The target is a maleylpyruvate isomerase family protein from the Terrabacteria group, possibly a single domain of it. The site addressed here is a set of helices and adjoining loops, rich in acidic side chains and dotted with histidines and tryptophans.

Target sequence: MSEQSSEIERNRAELKRMRAIVTRLDDEELSRPVNESWTVAGVLAHVAFWDGRALFLVEKLVRGEPLSPSDEEPEDVDWINDATRPLIHAIPPRRAADLALSLAEAVDERLASLKPELVRKTWPSDPTSPVNASRAEHRGEHLDEIEASLRN

The binder is a nanobody of 126 residues, numbered sequentially along the chain rather than by an antibody convention.

Starting nanobody: QVQLVESGGGLVQAGGSLRLSCAVSGRTGEGAAFGWFRQAPGKEREFVATIYRMDSRTLYADSVKGRFTISRDTAKNMVFLQMNSLKIEDTALYYCAVLLSARRYLVPDPDKYNYWGQGTQVTVSS

In silico complex, binder last:
């Protein structure tokens, strides 16, 4: 089984997990703090933002567009997260949860449909690629945070 | 405040393997990268490998590419360096470090890293 097929399965598992969590939580639970900086809904929309960026890069790859230097190198992730946080928290909580699901579905479907020649141009198949086909780790880590915060 | 503690160093014959571990305590943002550096006596610290926290992408020095593998265990907040096919010239004190706001051009530069471990000695014998 190829590395890409394994990543697709892992992505799907965390998306299924995310969908189950989102379906279970009510609006009050979505508004609860996860930590000092983020609510549950905030974390979900944060996941949506990064799945959306991954989708944008996959679509550039599919169109054959050249990558820019910003695409090829990690940006200042903490600055981006801090700058987007007030906008993310302005999204109504149920809408934020819906965005997390829809963007994860969109990027997972796009990654799963890549022709083999394009799969070889994504990470982890190409260790230098900025196009990250592995969405599961980022989703899973944040879903763990959400679940831990709700047990308290 | 981030603390890093290396372990797993030791004496090994050329051609052998070792696995270094780095226990990370304290919190980082997603923009951080974790690096391994090494320093032989009388030499400057040399970049070995880096792993980005957010997406686990990696970068290696040419001298170790194909022989060393950096990895993370996110649940245990650990960083590892698997060293295979060791050579006498790999003998050095190995450090774990964190770069809080990672950029590709900063990753090989030890002067840019914010927090450092104490180091663990690797000695490769003939």
């Amino acid at each position: 089984m190829s590395e890409q097929s394994s990543e697709i399965e892992r992505n799907r598992a965390e998306l299924k997990r995310m969908r189950a969590i989102v379906t279970r939580l009510d609006d009050e639970e979505l508004s609860r703090p996860v930590n000092e900086s983020w609510t549950v809904a905030g974390v979900l929309a944060h996941v949506a933002f990064w799945d959306g960026r991954a989708l944008f890069l996959v679509e550039k790859l599919v169109r054959g567009e050249p990558l820019s230097p910003s695409d090829e190198e990690p940006e200042d992730v903490d600055w981006i997260n801090d700058a987007t946080r007030p906008l993310i928290h302005a999204i109504p909580p149920r809408r934020a949860a819906d965005l997390a699901l829809s963007l994860a579905e969109a990027v997972d479907e796009r990654l799963a449909s890549l022709k083999p020649e394009l799969v070889r141009k994504t990470w982890p198949s190409d260790p230098t690629s900025p196009v990250n086909a592995s969405r599961a780790e980022h989703r899973g880590e944040h879903l763990d945070e959400i679940e831990a915060s709700l047990r308290n | 405040q981030v603390q890093l503690v290396e372990s797993g160093g030791g004496l090994v014959q050329a051609g052998g393997s070792l696995r270094l571990s780095c226990a990370v305590s304290g919190r980082t943002g997603e923009g951080a990268a974790f690096g391994w550096f090494r320093q032989a006596p009388g030499k400057e610290r040399e970049f070995v490998a880096t792993i980005y926290r957010m997406d686990s992408r990696t970068l290696y020095a040419d001298s170790v590419k194909g022989r060393f593998t950096i990895s993370r265990d996110t649940a245990k907040n650990m960083v590892f360096l698997q060293m295979n096919s060791l050579k006498i010239e790999d003998t050095a004190l190995y450090y774990c470090a964190v770069l809080l706001s990672a950029r590709r051009y900063l990753v090989p530069d030890p002067d840019k890293y914010n927090y450092w471990g104490q180091g663990t000695q690797v000695t490769v014998s003939s």

All structures and binding effects described here are predictions from modelled interfaces, not measurements.

In the starting complex, the nanobody's CDR1 presents Glu30 to the target's His46, Asn81, His138 and His142. From CDR2, Met54 rests against the target's Trp50, Val77 and His138, while Arg53 pairs with the target's Glu141. CDR3 meets the target's acidic loop between Glu73 and Asp76. Each mutant is built on, and compared with, the best design so far, called the template.

## Mutant 1

Gly31Ile, Tyr52Asn and Tyr105Met together underperform by a wide margin in silico. In the template, the backbone of Gly31 in CDR1 hydrogen-bonds to the target's Asp78, Tyr52 in CDR2 grazes the target's Pro74, and Tyr105 in CDR3 has no lasting contact. The mutant cannot be placed reliably on the target. A branched side chain may crowd the backbone bond, but the three effects cannot be separated.

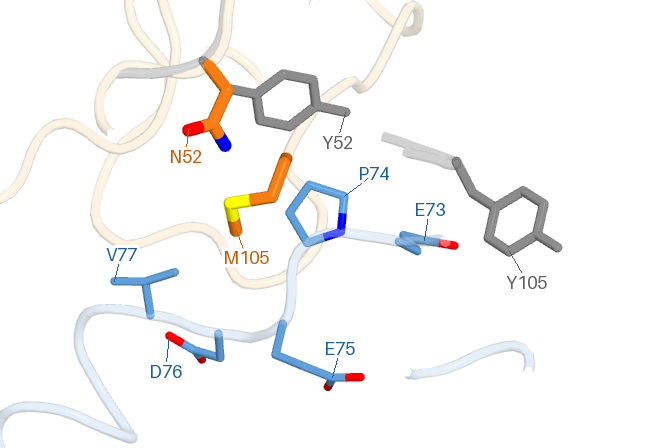
Tyr105Met and Tyr52Asn are overlaid on the template near target residues Glu73 to Val77, with old side chains gray, new ones orange and the target's residues blue. Each close-up shows one of several predicted models, with close polar atoms joined by dashes; the text counts only contacts that most of the models share.

## Mutant 2

The calculation strongly disfavors Gly31Asp with Ser56Phe and Tyr105Phe. No dependable binding mode emerges. Aspartate at 31 would bring negative charge toward the target's Asp78, and phenylalanine at 56 in CDR2 lacks the hydroxyl with which serine can bond to the target's Glu137. Either could contribute, and the substitution at 105 cannot be excluded.

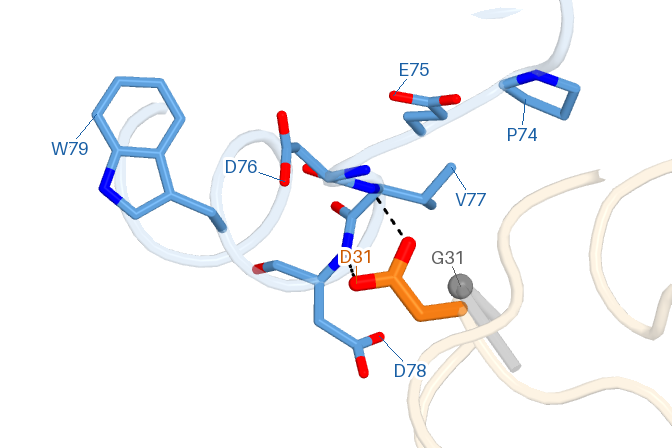
Gly31Asp is shown beside the target stretch from Pro74 to Trp79.

## Mutant 3

Arg104Lys is computed to be about neutral and is not retained. The CDR3 arginine lies against the target's Glu73, forming both a salt bridge and a backbone hydrogen bond. Lysine keeps only the packing, which suggests that those polar bonds add little in this pose.

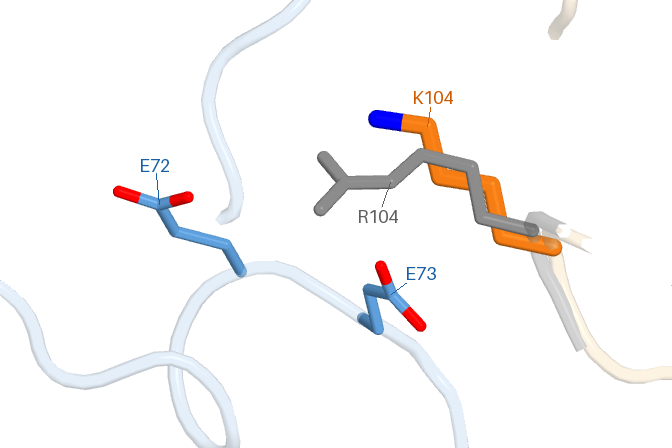
Arg104Lys is shown with the target's Glu72 and Glu73.

## Mutant 4

Combining Glu30Gln, Arg53Lys and Arg57Gln is computed to be highly unfavorable. The template uses Glu30 to bond with the target's histidine cluster and Asn81, Arg53 to pair with the target's Glu141, and Arg57 of CDR2 to lean on the target's Trp123. The mutant has no trustworthy pose. Glutamine preserves the shape of glutamate but removes its charge and replaces an acceptor with a donor, a plausible liability that this combination does not isolate.

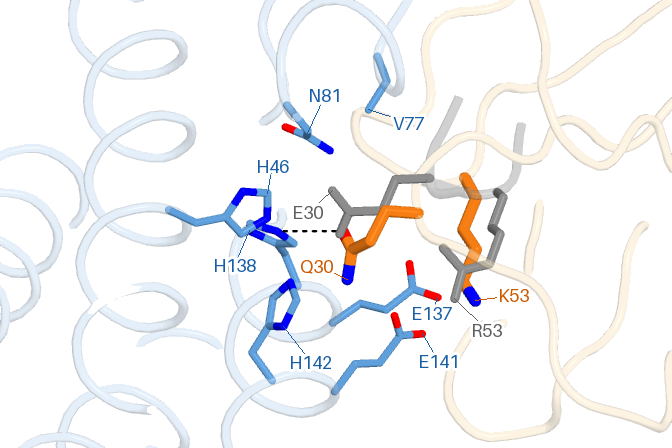
Glu30Gln and Arg53Lys are shown among the target's His46, Asn81, Glu137, His138, Glu141 and His142.

## Mutant 5

With Gly29Asp, Ala102Val and Arg103Pro, the nanobody underperforms severely in silico, and its position becomes uncertain. Gly29 in CDR1 and Ala102 in CDR3 only brush the target's Asp78 and Glu75, respectively, whereas Arg103 lies against the target's Glu75 and forms a salt bridge with Asp76. Proline removes that charge and constrains the loop, while aspartate adds an acid near an acid. The responsible substitution remains unknown.

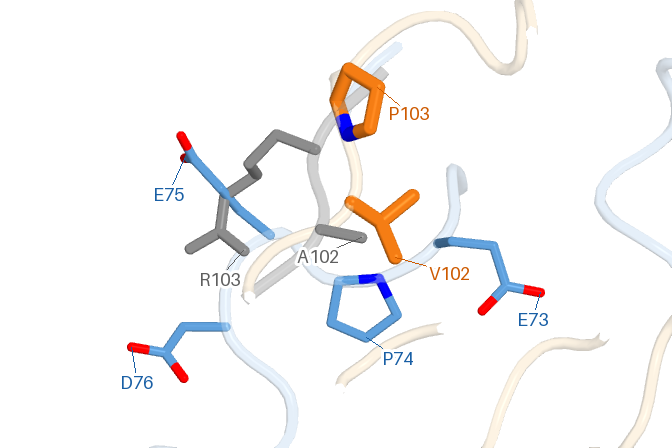
Ala102Val and Arg103Pro are shown along target residues Glu73 to Asp76.

## Mutant 6

Gly31Leu alone is strongly disfavored by the calculation. The template's backbone bond to the target's Asp78 gives way to an unresolved binding mode. Since leucine also has a backbone able to make that bond, the likely problem is lack of room, or a loop conformation that needs glycine. Either reading fits the earlier mutants carrying isoleucine or aspartate here.

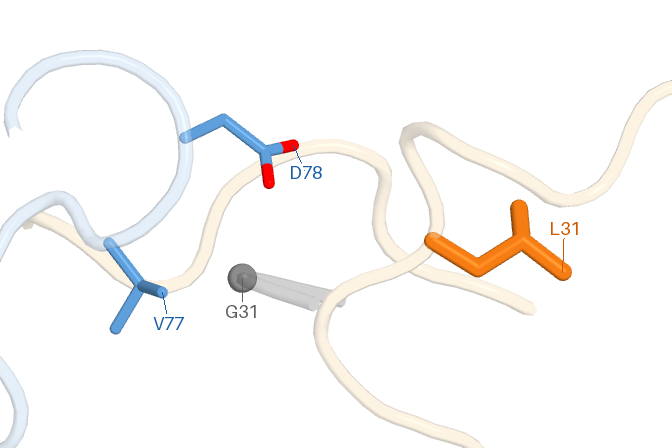
Gly31Leu is overlaid on the template beside the target's Val77 and Asp78.

## Mutant 7

Tyr52Val performs about as well as the template in silico and is not carried forward. Valine loses the ring's glancing contact with the target's Pro74. Elsewhere, the nanobody's Arg57 gains a hydrogen bond to the backbone of the target's Pro127, and its framework Arg72 gains a salt bridge to the target's Glu141. The aromatic ring appears dispensable in this pose.

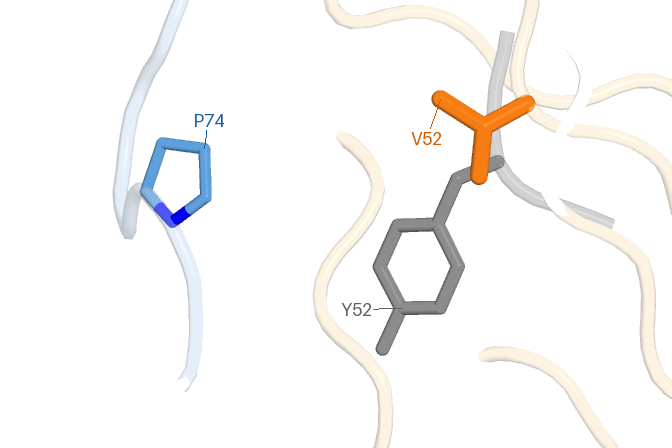
Tyr52Val is shown next to the target's Pro74.

## Mutant 8

The set Gly29Asn, Tyr52Asp and Ala102Gly is computed to be very unfavorable. All three original residues make only marginal contact, with the target's Asp78, Pro74 and Glu75 respectively, yet the mutant has no convincing placement. Lost contacts explain little. Altered loop flexibility, or a new carboxylate near the target's acidic loop, may be involved.

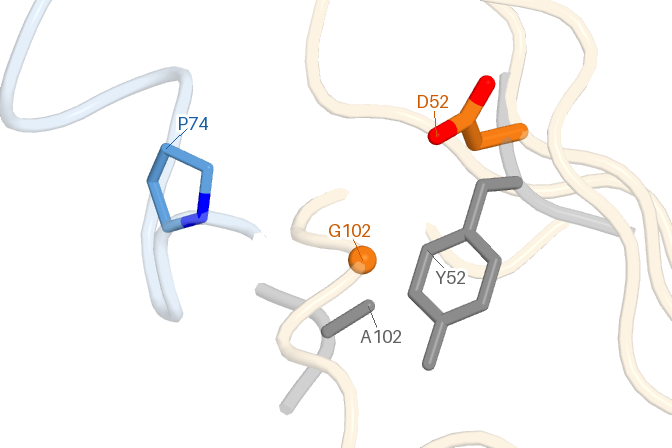
Ala102Gly and Tyr52Asp are shown with the target's Pro74.

## Mutant 9

Gly29Asn, Glu30Tyr and Tyr52Trp jointly underperform by a large margin in silico, leaving the complex poorly defined. Positions 29 and 52 lie at the fringe of the template's interface, but Glu30 is enclosed by polar partners. A bulky, neutral phenol is unlikely to reproduce its hydrogen bonds, although the accompanying substitutions prevent a firm assignment.

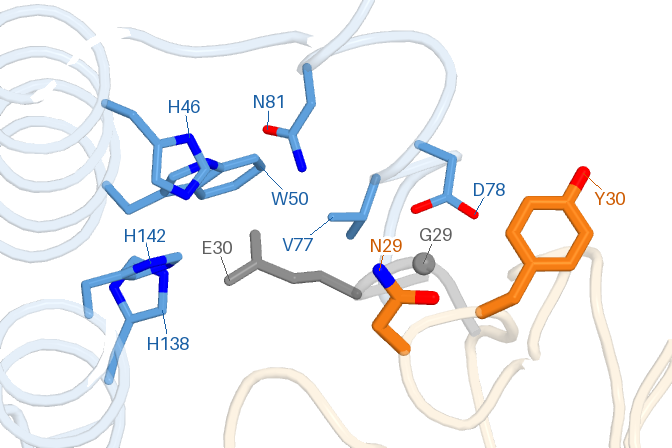
Glu30Tyr and Gly29Asn are overlaid on the template near the target's His46, Trp50, Asp78, Asn81, His138 and His142.

## Mutant 10

Asp55Asn, Arg57Lys and Pro108Ser together outperform the template by a wide margin in silico, and all three are carried forward.

The nanobody shifts on the target. Asp55 in CDR2 only skims the target's Trp123 and Asn132, whereas Asn55 hydrogen-bonds to the target's Glu75, a partner that an aspartate would tend to repel. Position 57 leaves the target's Trp123. As lysine, it forms a salt bridge with the target's Glu75, bonds to the backbone of Asp71 and Glu73, and fits against Glu72, Glu73, Pro74 and Pro130. These carbonyls and acids suit an ammonium group and may offset the nearby positive charge of the target's Arg53. Position 108 in CDR3 has no persistent contact before or after.

Elsewhere, the nanobody's Ile51 settles on the target's Trp123, its Arg53 adds a salt bridge to the target's Glu137, and its Met54 gains a backbone bond to the target's Asn132. The backbone bonds from Glu30 and Gly31 to the target's Asp78 disappear, as does the bond from Ser56 to the target's Glu137. The predicted gain belongs to the three substitutions as a group.

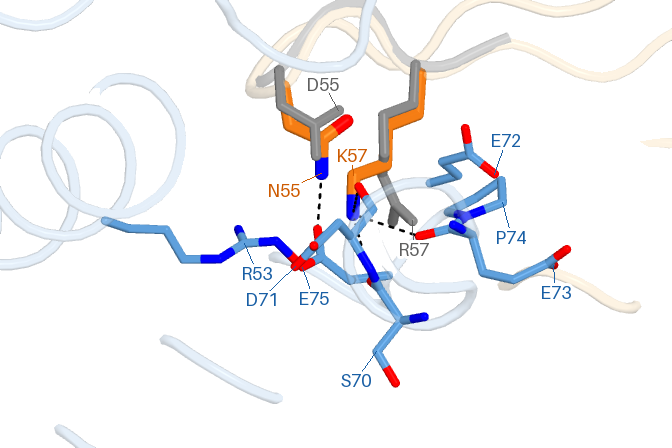
Arg57Lys and Asp55Asn are shown on superimposed binders beside the target's Arg53 and Ser70 to Glu75.

## Mutant 11

The calculation heavily disfavors Gly31Val with Ser101Gly and Arg104Glu, and gives no reliable pose. In the current template, Gly31 sits lightly against the target's Val77 and Asp78, Ser101 in CDR3 hydrogen-bonds to that same Asp78, and Arg104 pairs with the target's Glu73. The mutant adds bulk, removes a hydroxyl and reverses a charge facing an acid. Any of these could be costly.

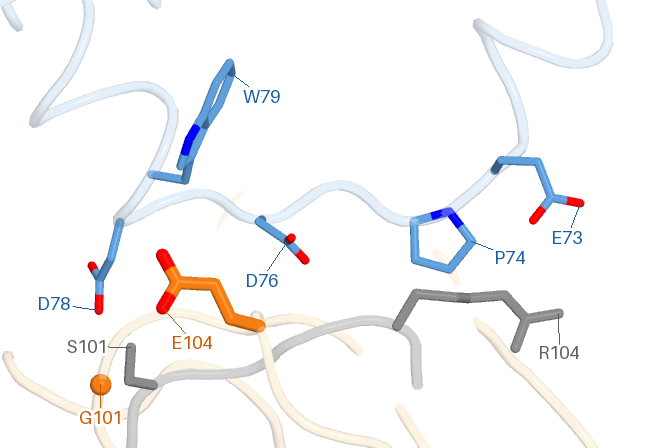
Arg104Glu and Ser101Gly are overlaid on the template near the target's Glu73, Pro74, Asp76, Asp78 and Trp79.

## Mutant 12

Val107Phe makes little difference to the calculation, so the template stands. Neither side chain at this CDR3 position maintains contact with the target, and the added hydrophobic surface apparently finds no partner.

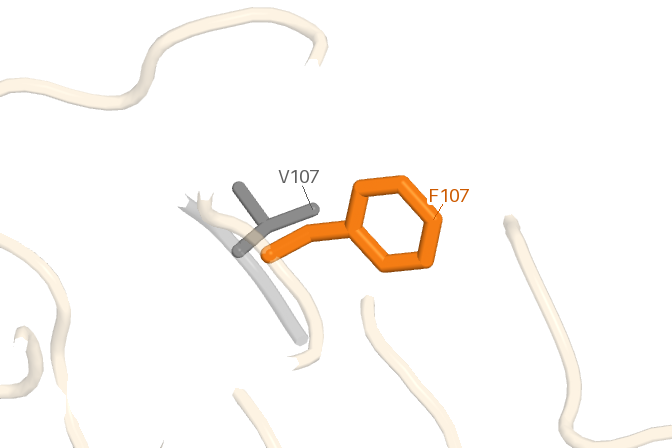
Val107Phe is shown with no target residue close enough to be drawn.

## Mutant 13

Arg27Pro, Arg53Asn and Thr58Ser are computed to be very unfavorable in combination, with no credible placement. The template's Arg27 in CDR1 forms a salt bridge with the target's Glu145, and its Arg53 pairs with the target's Glu137 and Glu141. Thr58 in CDR2 is only in faint contact with the target's Pro74 and Pro127. Removing two cations from an acidic surface is a likely cause, though neither is tested alone here.

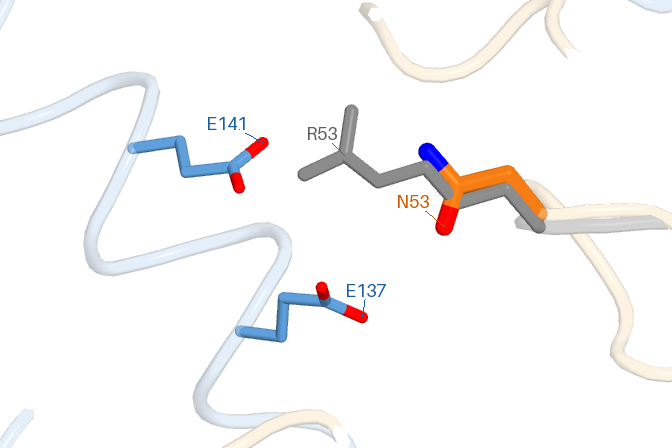
Arg53Asn is overlaid on the template opposite the target's Glu137 and Glu141.

## Mutant 14

Thr58Trp underperforms markedly in silico. The indole trades threonine's slight contacts for packing on the target's Thr128, but neighboring residues lose their hold. The nanobody's Ile51 leaves the target's Trp123, Ser56 loses a hydrogen bond to the backbone of the target's Ser129, and Lys57 parts from the target's Pro130. The large ring seems to pry CDR2 away.

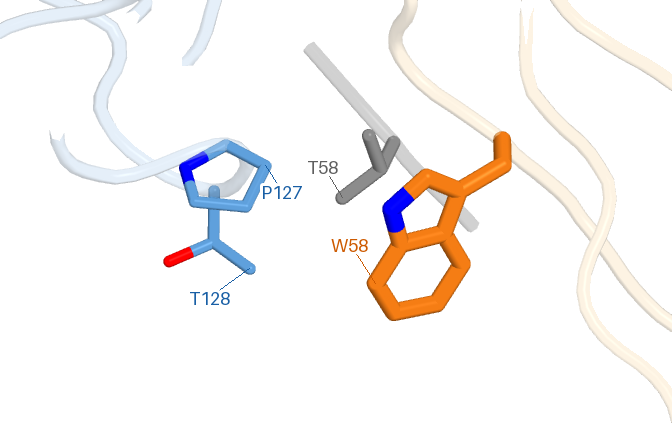
Thr58Trp is shown beside the target's Pro127 and Thr128.

## Mutant 15

Ala102Arg is strongly disfavored by the calculation. Alanine grazes the target's Asp76, and arginine merely skirts Pro74, Glu75 and Asp76 without forming a salt bridge. Meanwhile, the nanobody's Ile51, Asn55 and Ser56 lose their respective contacts with the target's Trp123, Glu75 and Ser129. Positive charge near an acidic loop appears insufficient when the side chain cannot pair and its bulk unsettles the interface.

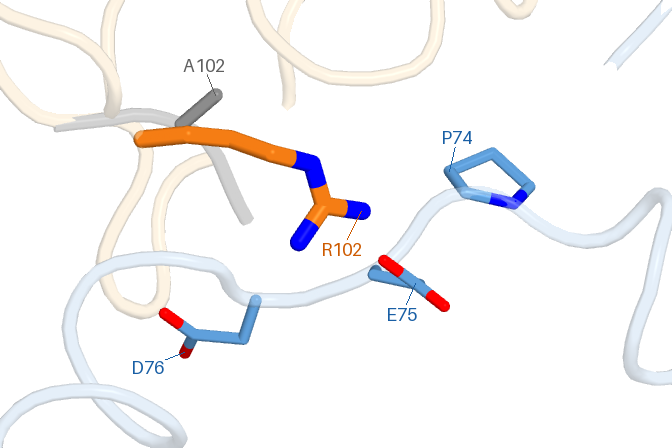
Ala102Arg is shown along the target's Pro74, Glu75 and Asp76.

## Mutant 16

On its own, Glu30Tyr is computed to be highly unfavorable. Glutamate hydrogen-bonds to the target's His46, Asn81, His138 and His142 and nestles against His138; with tyrosine, no reliable complex is obtained. This isolates position 30 and suggests a need for a compact, charged acceptor, consistent with the earlier mutant containing glutamine.

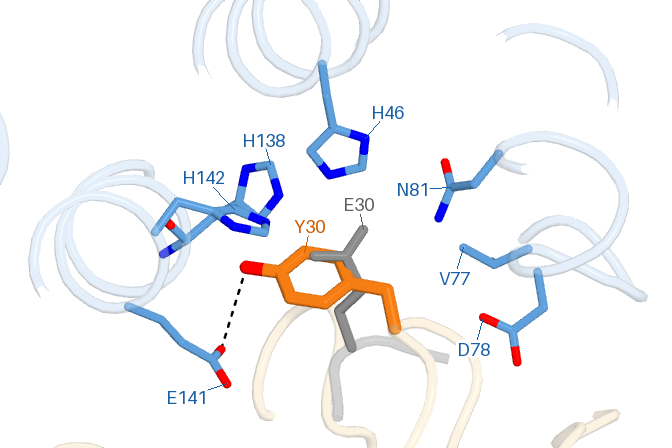
Glu30Tyr is shown among the target's His46, Asn81, His138 and His142.

## Mutant 17

Arg53Lys outperforms the template in silico and is retained. The nanobody's arginine forms salt bridges with the target's Glu137 and Glu141, while lysine keeps the bridge to Glu141 and lies against Glu137. The slimmer cation may fit better, though the contacts do not clearly explain the gain. The same substitution appears in mutant 4, whose poor result may therefore reflect its other substitutions or the earlier pose.

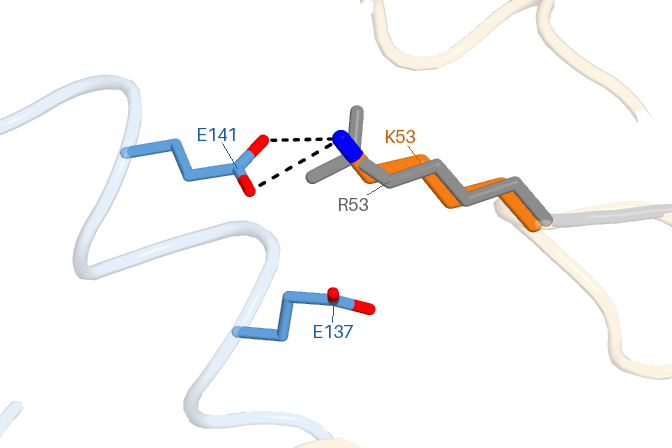
Arg53Lys is shown with the target's Glu137 and Glu141.

## Mutant 18

Arg103Tyr underperforms substantially in silico. Tyrosine spreads across the target's Glu75, Asp76 and Val77 but gives up arginine's salt bridge to Asp76. The pose shifts, and the nanobody's Arg104 finds the target's Asp82, while Tyr52, Asn55 and Ser56 lose their respective contacts with the target's Pro74, Glu75 and Ser129. Broader packing seems a poor replacement for a charge pair that may help position the binder.

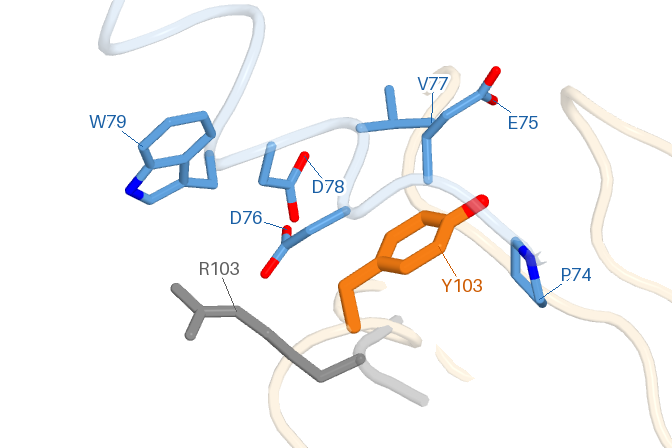
Arg103Tyr is shown beside target residues Pro74 to Trp79.

## What the target asks of a binder

The best design overall is mutant 17, carrying Arg53Lys, Asp55Asn, Arg57Lys and Pro108Ser. It far outperforms the starting nanobody in silico, and its interface is modelled with confidence.

Final nanobody: QVQLVESGGGLVQAGGSLRLSCAVSGRTGEGAAFGWFRQAPGKEREFVATIYKMNSKTLYADSVKGRFTISRDTAKNMVFLQMNSLKIEDTALYYCAVLLSARRYLVSDPDKYNYWGQGTQVTVSS

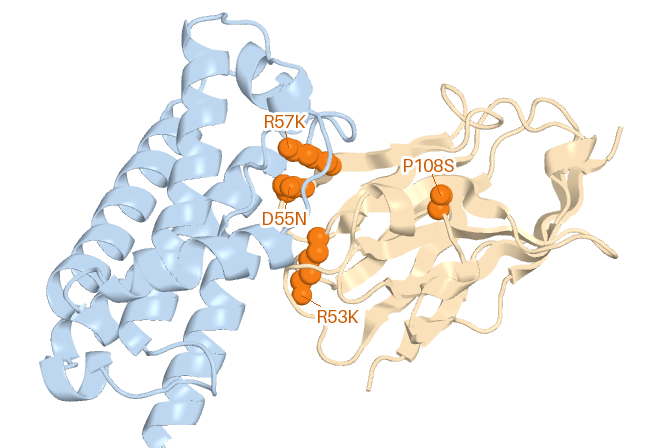
The whole final complex is shown with the target pale blue, the binder pale orange and the side chains that differ from the start as orange spheres.

The predictions favor glutamate at binder position 30, directed into the target's histidine cluster, with glycine beside it at 31. Toward the surrounding acids they favor well-placed cations: Lys53 at the target's Glu141 and Arg103 at its Asp76. Asn55 and Lys57 supply a neutral donor and a cation to the target's loop around Glu75, although they are supported only together with Ser108.

Other binder residues complete the modelled interface without being tested singly. Met54 provides nonpolar packing against the target's Trp50 and Val77, Ile51 covers its Trp123, and Ser56 and Ser101 offer small polar groups. Framework Arg72 pairs with the target's Glu137. Valine at 52 and lysine at 104 are tolerated in the starting pose, as is phenylalanine at 107 in the later one.

The predictions argue against bulk at binder positions 31, 58 and 102, and against exchanging the charged residues at 30 and 103 for aromatic rings. A new contact is a poor bargain on this surface when it displaces the CDR2 contacts already in place.